A tryptophan on a β-strand marks this site on the target, a WYL domain-containing protein from Acinetobacter. The starting design, a 93-residue minibinder, gathers nonpolar side chains around it, lays a helix across the neighbouring surface and pairs its own strands with the target's. All structures and binding outcomes here are computed predictions, unsupported by any affinity measurement.

Target sequence: MQNPQWHERMISPHTLVYTGFRWHVRAYCHQSKQFKDFLLSRIARTPVVVAIESVDPAQDQQWHEEILLTLIPNPKLNEAQKALVEKDFGMPDGRLQIPVKKALAHYTLQRYQAAITLAEADDALKYPLVLQRSDIEKLSSYLFDQAS

Starting design: HNLNDDLNIYIYIMEDDLKDEKSIKKWRRLRELKIELANEKDEEKIREILRQILEELGSEVSEEVLELMVFFMKIILEQNRKGIQELVKVKIQ

Each mutant is made from, and compared with, the working design, the best one so far.

## Mutant 1

With p.Leu54Ile in binder helix 3, predicted binding is essentially unchanged. Leu54 rests against that tryptophan, target Trp23, whereas the β-branched isoleucine only grazes it, and binder Ser59 loses its hydrogen bond to the ring. Other binder residues also cover Trp23, which may cushion the loss. The substitution is not kept.

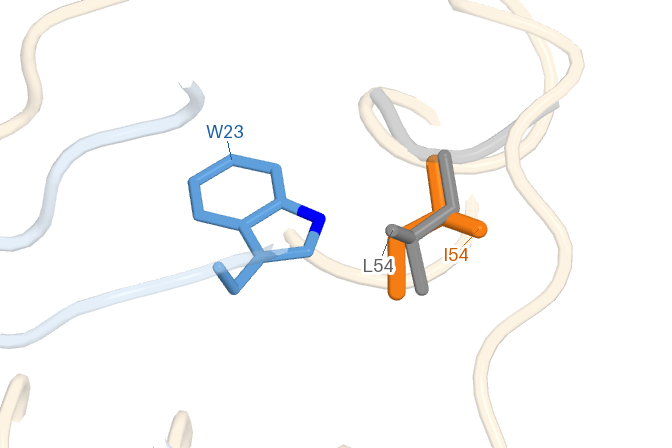
Binder p.Leu54Ile beside target Trp23, with the old side chain gray, the new one orange and target residues blue. The close-ups each come from a single predicted structure, whose polar contacts are dashed; the description keeps to bonds found in a majority of the models.

## Mutant 2

Combining p.Phe72Leu in helix 4 with p.Ile92Tyr in the C-terminal strand gives no clear change in silico. The smaller Leu72 keeps target Pro13 and Val25 and gains Leu16, but leaves Ile11, Leu40 and Ile43. Tyr92 gives up target Arg9, reaches Arg42 and Ile43, and hydrogen-bonds to the Leu39 backbone. Gains and losses may cancel, and neither substitution is retained.

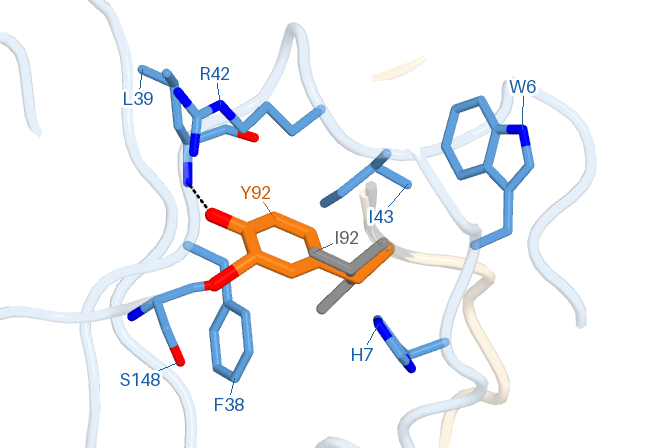
Binder p.Ile92Tyr with target His7, Phe38, Leu39, Arg42 and Ile43.

## Mutant 3

Predicted binding holds steady with p.Tyr12Phe in binder strand 1. Removing the hydroxyl ends a hydrogen bond to target Thr108, and the ring trades Thr108 and Arg111 for Leu104 and Tyr107. Backbone pairing with target Tyr18 persists. The hydroxyl appears dispensable, but Tyr12 stays.

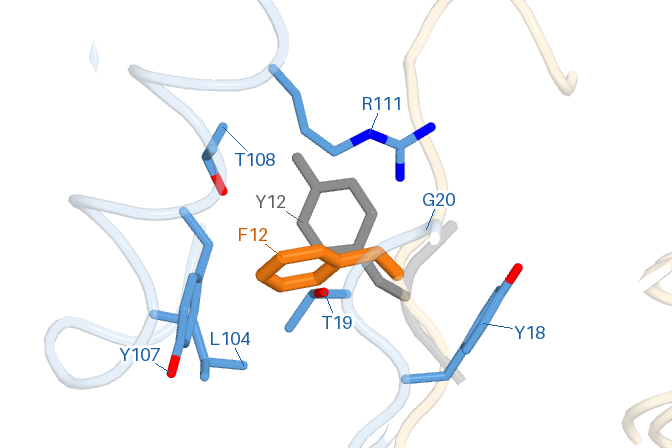
Binder p.Tyr12Phe with target Tyr18, Thr19, Leu104, Tyr107, Thr108 and Arg111.

## Mutant 4

The pair p.Met69Phe and p.Val88Trp performs on a par with the working design in silico. In helix 4, Phe69 adds target Leu40 to the methionine's partners, Leu16 and Trp23. In the C-terminal strand, Trp88 extends beyond target Pro13 to Pro47, Val48 and Val49, while binder Ile75 loses Val49. The larger rings may mostly redistribute the packing, and both are set aside.

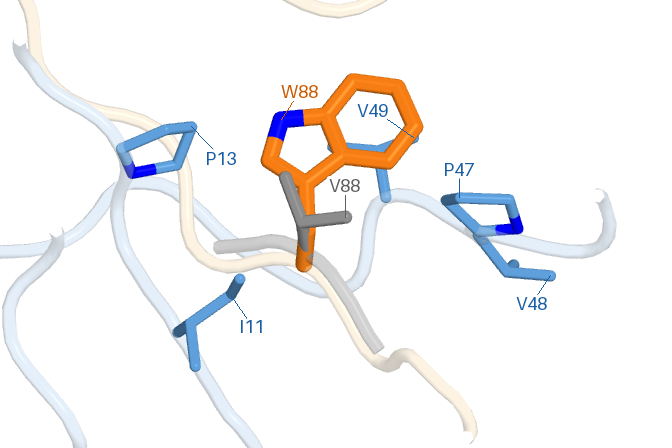
Binder p.Val88Trp with target Ile11, Pro13, Pro47, Val48 and Val49.

## Mutant 5

Introducing p.Gln85Lys, just before the C-terminal strand, leaves predicted binding level. The lysine forms a salt bridge with target Asp56 and touches Ser54, replacing the glutamine's packing on Glu53 and Pro57. Binder Glu86 also loses its hydrogen bond to target Ser12. A charge pair may only offset these losses, and Gln85 remains.

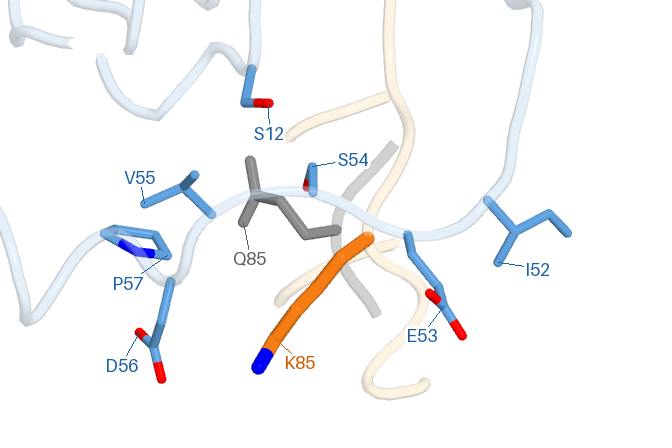
Binder p.Gln85Lys with target Glu53, Ser54, Asp56 and Pro57.

## Mutant 6

Together, p.Phe72Asn and p.Gln79Asn in helix 4 have little effect on predicted binding. Of the broad nonpolar patch beneath Phe72, the small, polar asparagine touches only target Val25. The shorter Asn79 loses the hydrogen bond to the target Pro13 backbone. The contacts do not explain why this costs so little. Neither substitution is adopted.

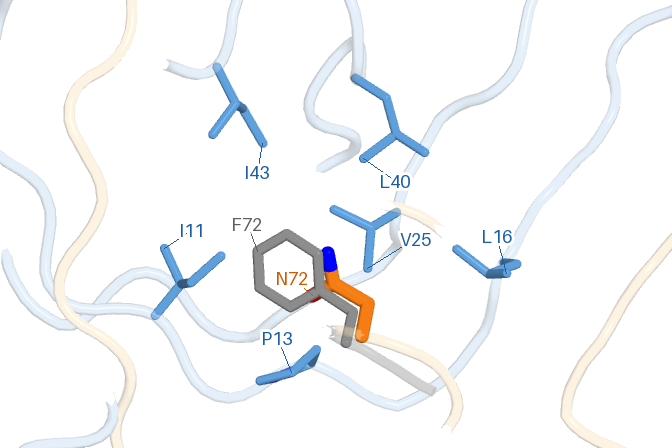
Binder p.Phe72Asn with target Ile11, Pro13, Leu16, Val25, Leu40 and Ile43.

## Mutant 7

For p.Val65Ile, early in helix 4, the computed result is a tie. Both side chains lie against target Leu40 and Ser41, so the added carbon finds no new partner. The working design keeps Val65.

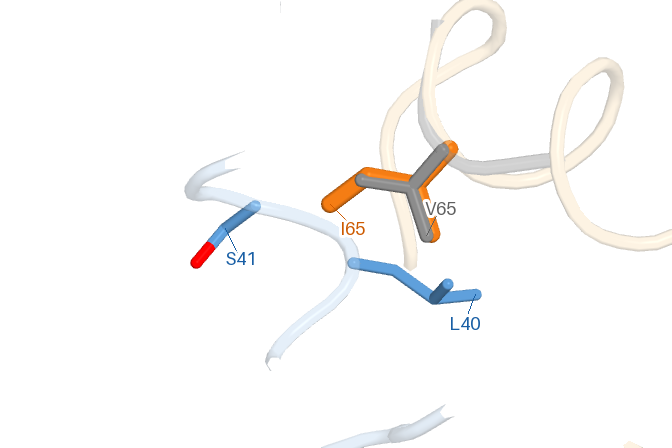
Binder p.Val65Ile with target Leu40 and Ser41.

## Mutant 8

With p.Glu86Tyr in the C-terminal strand, predicted binding is stronger. Tyrosine preserves the backbone hydrogen bond to target Ser12 and the contact with Val49, and additionally covers Ile52. An aromatic ring probably suits these aliphatic side chains better than a carboxylate, which is costly to strip of water. Binder Leu68 also gains target Leu40, but it does so in several neutral mutants too. This mutant becomes the working design.

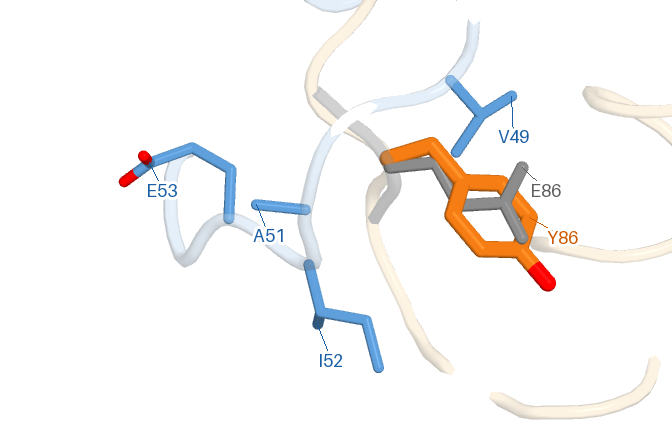
Binder p.Glu86Tyr with target Val49, Ala51, Ile52 and Glu53.

## Mutant 9

Placing p.Asp16Pro in the loop after strand 1 makes no appreciable difference in silico. Neither residue holds a lasting contact with the target. Nearby, binder Ile13 replaces Ile11 against target Tyr18, and binder Tyr12 reaches target Tyr107, apparently without net benefit. Asp16 is retained.

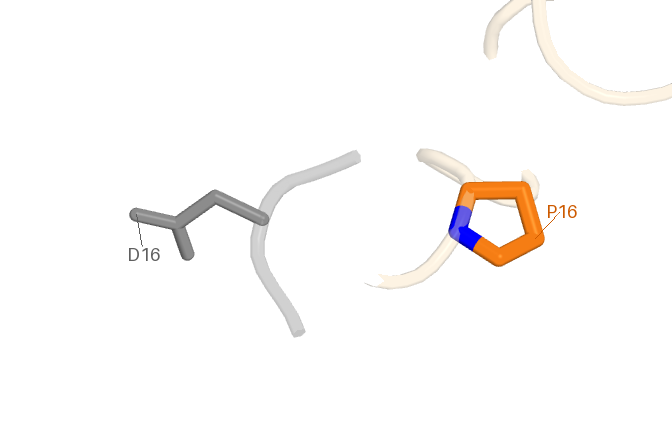
Binder p.Asp16Pro, with the old binder overlaid on the new pose and no target residue near enough to draw.

## Mutant 10

In the same loop, p.Leu18Ile yields comparable predicted binding. Neither isomer engages the target consistently in this pose, so the altered branching probably has nothing to act on. Leu18 stays.

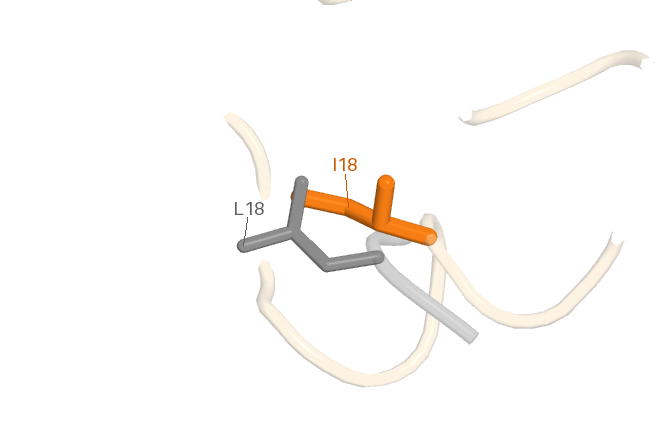
Binder p.Leu18Ile, with no target residue within drawing range.

## Mutant 11

Near the C-terminus, p.Ile92Val matches the working design in silico. Valine maintains the backbone pairing with target His7 and the packing on Arg9 and Phe38, suggesting that a smaller branched side chain suffices. It is not carried forward.

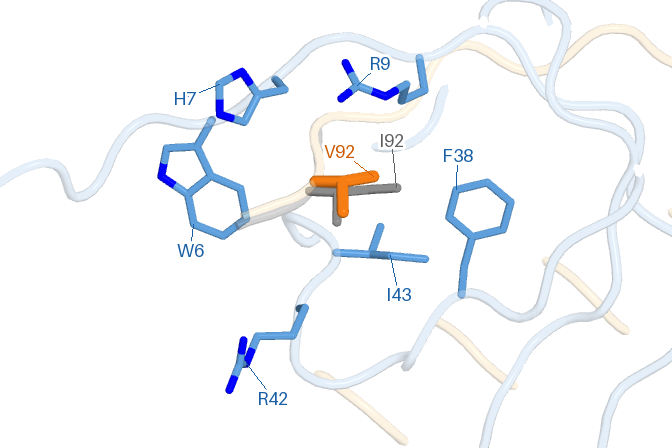
Binder p.Ile92Val with target His7, Arg9 and Phe38.

## Mutant 12

Predicted binding scarcely moves when p.Tyr12Gly is combined with p.Ile53Arg. Gly12 loses the tyrosine's contacts with target Thr19 and Thr108, along with the backbone pairing to Tyr18. In helix 3, the charged Arg53 abandons the isoleucine's contact with target Trp23. These losses leave the neutral outcome unexplained, and both substitutions are dropped.

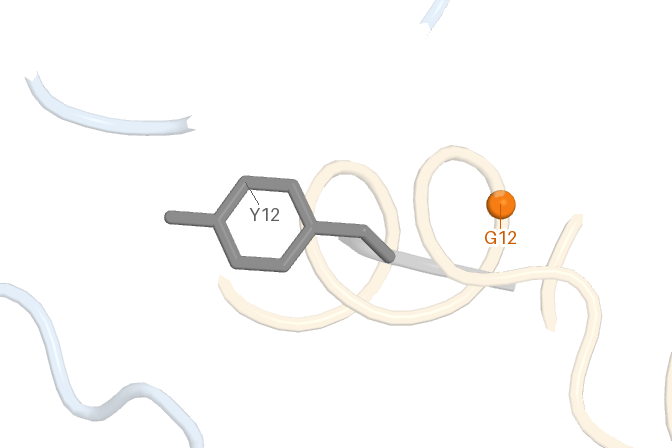
Binder p.Tyr12Gly, with the old binder superimposed on the new pose and no target residue close enough to show.

## Mutant 13

The combination of p.Asp5Tyr and p.Met69Trp neither outperforms nor underperforms the working design in silico. In helix 1, Tyr5 merely brushes target Lys101, with which Asp5 forms a salt bridge. Trp69 stays on target Trp23 and exchanges Leu16 for Leu40, while binder Ser59 loses its hydrogen bond to Trp23. As in mutant 4, a ring at position 69 seems to be accommodated by rearrangement. Neither substitution is kept.

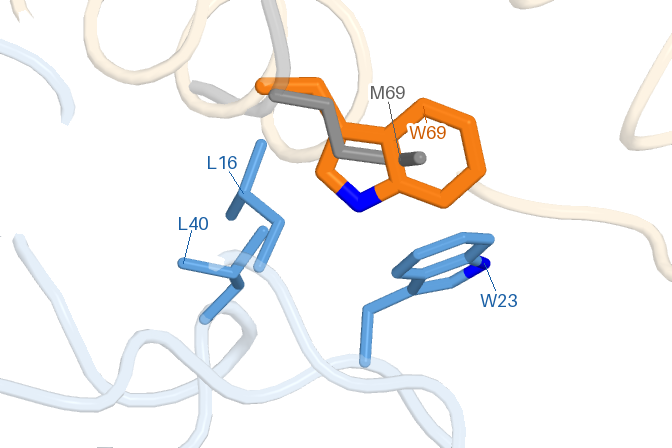
Binder p.Met69Trp with target Leu16, Trp23 and Leu40.

## Mutant 14

Just beyond strand 1, p.Met14Asn leaves predicted binding much as it is. Methionine lies against target Arg111 and Tyr112, while the shorter, polar asparagine reaches only Arg111. The contact with Tyr112 appears to contribute little in this arrangement. The working design is unchanged.

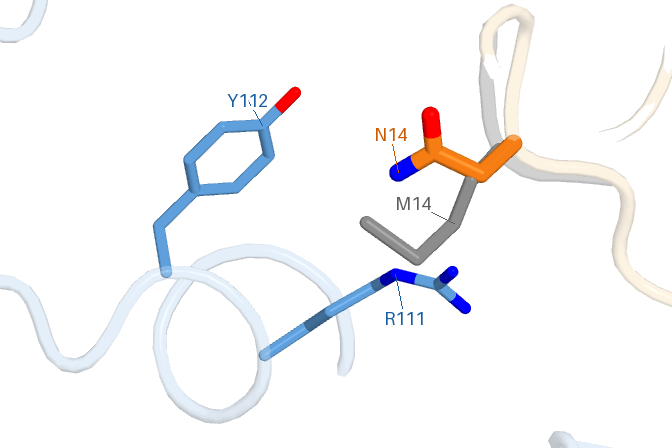
Binder p.Met14Asn with target Arg111 and Tyr112.

## Mutant 15

Carrying p.Met14Ile and p.Asp17Pro, this mutant outperforms the working design in silico. Ile14 keeps target Arg111, leaves Tyr112, packs against Thr19 and Tyr107, and pairs through its backbone with Tyr18. Pro17 sits against target Phe89, Arg111 and Tyr112, whereas Asp17 has no persistent partner.

The strand appears to slide by two residues. Binder Tyr12 now pairs with target Leu16, a bond that Asn8 loses, and binder Ile11 moves onto target Leu16 and Trp23, the surface used by Ile9. Isoleucine favors extended backbones, and proline offers a rigid, nonpolar face to aromatic rings. Either property could help, but neither substitution is tested alone. Both enter the working design.

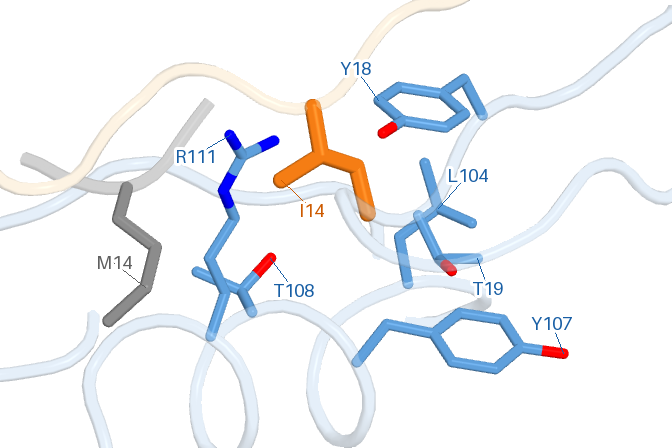
Binder p.Met14Ile with target Tyr18, Thr19, Tyr107 and Arg111, the old binder overlaid on the new pose.

## Mutant 16

Adding p.Glu15Pro to this loop produces no clear shift in predicted binding. Glu15 only skims target Arg111, and proline makes similarly faint contact with Arg111 and Tyr112. Binder Asp16 loses the salt bridge it now makes with Arg111. Any benefit from stiffening the loop may be offset by that loss, and Glu15 is retained.

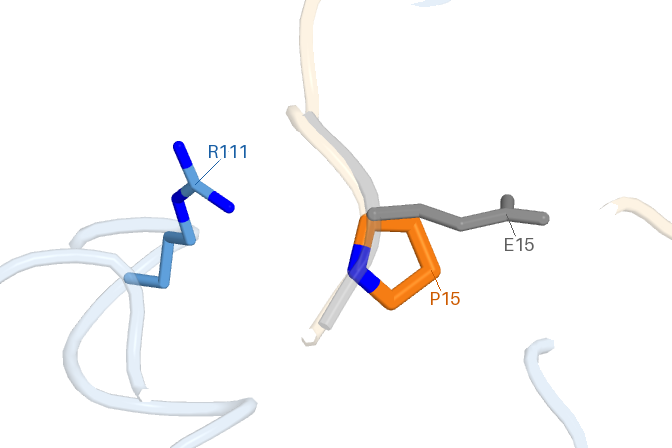
Binder p.Glu15Pro beside target Arg111.

## Mutant 17

With p.Ile76Leu and p.Ile92Val, performance in silico is equivalent. In helix 4, Leu76 covers target Pro13, His14 and Thr15 just as isoleucine does. Val92 keeps target Phe38 and packs on His7, but loses Arg9 and Arg42. Both conservative replacements seem tolerated, though neither is adopted.

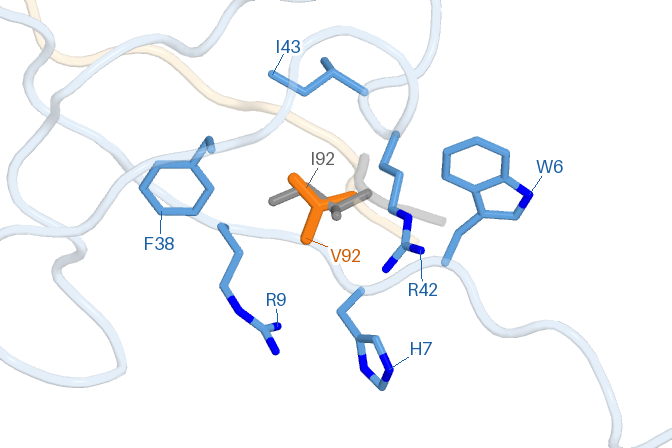
Binder p.Ile92Val with target His7, Arg9, Phe38 and Arg42.

## Mutant 18

Tested alone on the current working design, p.Ile92Val leaves predicted binding about the same. Valine loses target Arg42 but retains Arg9, Phe38 and the backbone pairing with His7. That pairing survives every substitution tried here and may matter more than side-chain size. Ile92 stays.

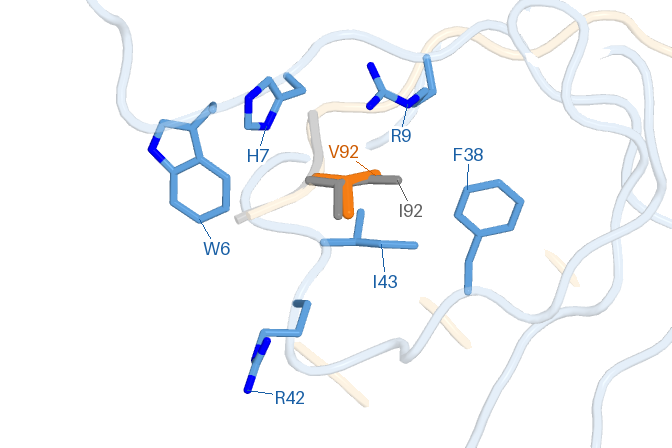
Binder p.Ile92Val with target His7, Arg9, Phe38 and Arg42.

## What the predictions favor

The best design overall is mutant 15, which differs from the start by p.Met14Ile, p.Asp17Pro and p.Glu86Tyr. Its predicted binding is far stronger than that of the starting design, and its interface is modelled with confidence.

Final design: HNLNDDLNIYIYIIEDPLKDEKSIKKWRRLRELKIELANEKDEEKIREILRQILEELGSEVSEEVLELMVFFMKIILEQNRKGIQYLVKVKIQ

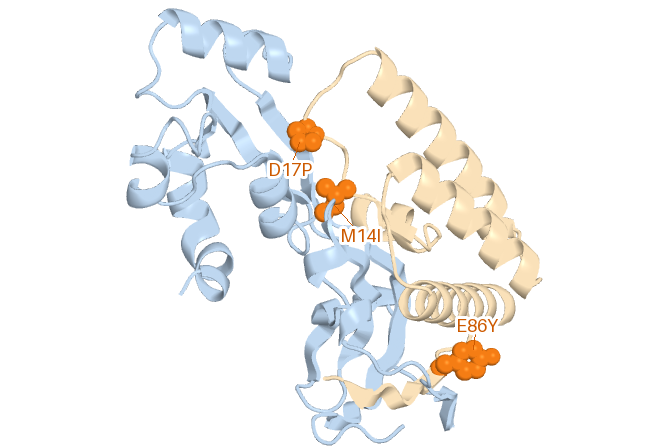
The whole final complex, with the target pale blue, the binder pale orange and side chains that differ from the start as orange spheres.

The predictions favor a binder that pairs with the target's strands in two places. Binder positions 10, 12 and 14 bond through their backbones to target Leu16 and Tyr18, and positions 85 to 93 run between target residues 7–12 and 42–53. Between these anchors, nonpolar side chains at binder positions 11, 53, 54, 57 and 69 surround target Trp23. Binder Val65, Leu68, Phe72 and Ile76 cover the surface from target Leu40 and Ile43 to Pro13, although the individual positions tested in this core are forgiving.

The predicted gains arise at the margins, where acidic residues give way to rings. Binder position 86 favors tyrosine over glutamate against target Val49 and Ile52. Isoleucine at 14 and proline at 17, supported only as a pair, fit the patch formed by target Phe89, Tyr107, Arg111 and Tyr112. In that pose, binder Leu18 also reaches target Phe89, and binder Asp16 pairs with target Arg111.

No mutant has clearly weaker predicted binding, so the things to avoid are those that go unrewarded: extra bulk on surface already covered, a salt bridge obtained at the expense of packing, and exchanges between similar aliphatic side chains.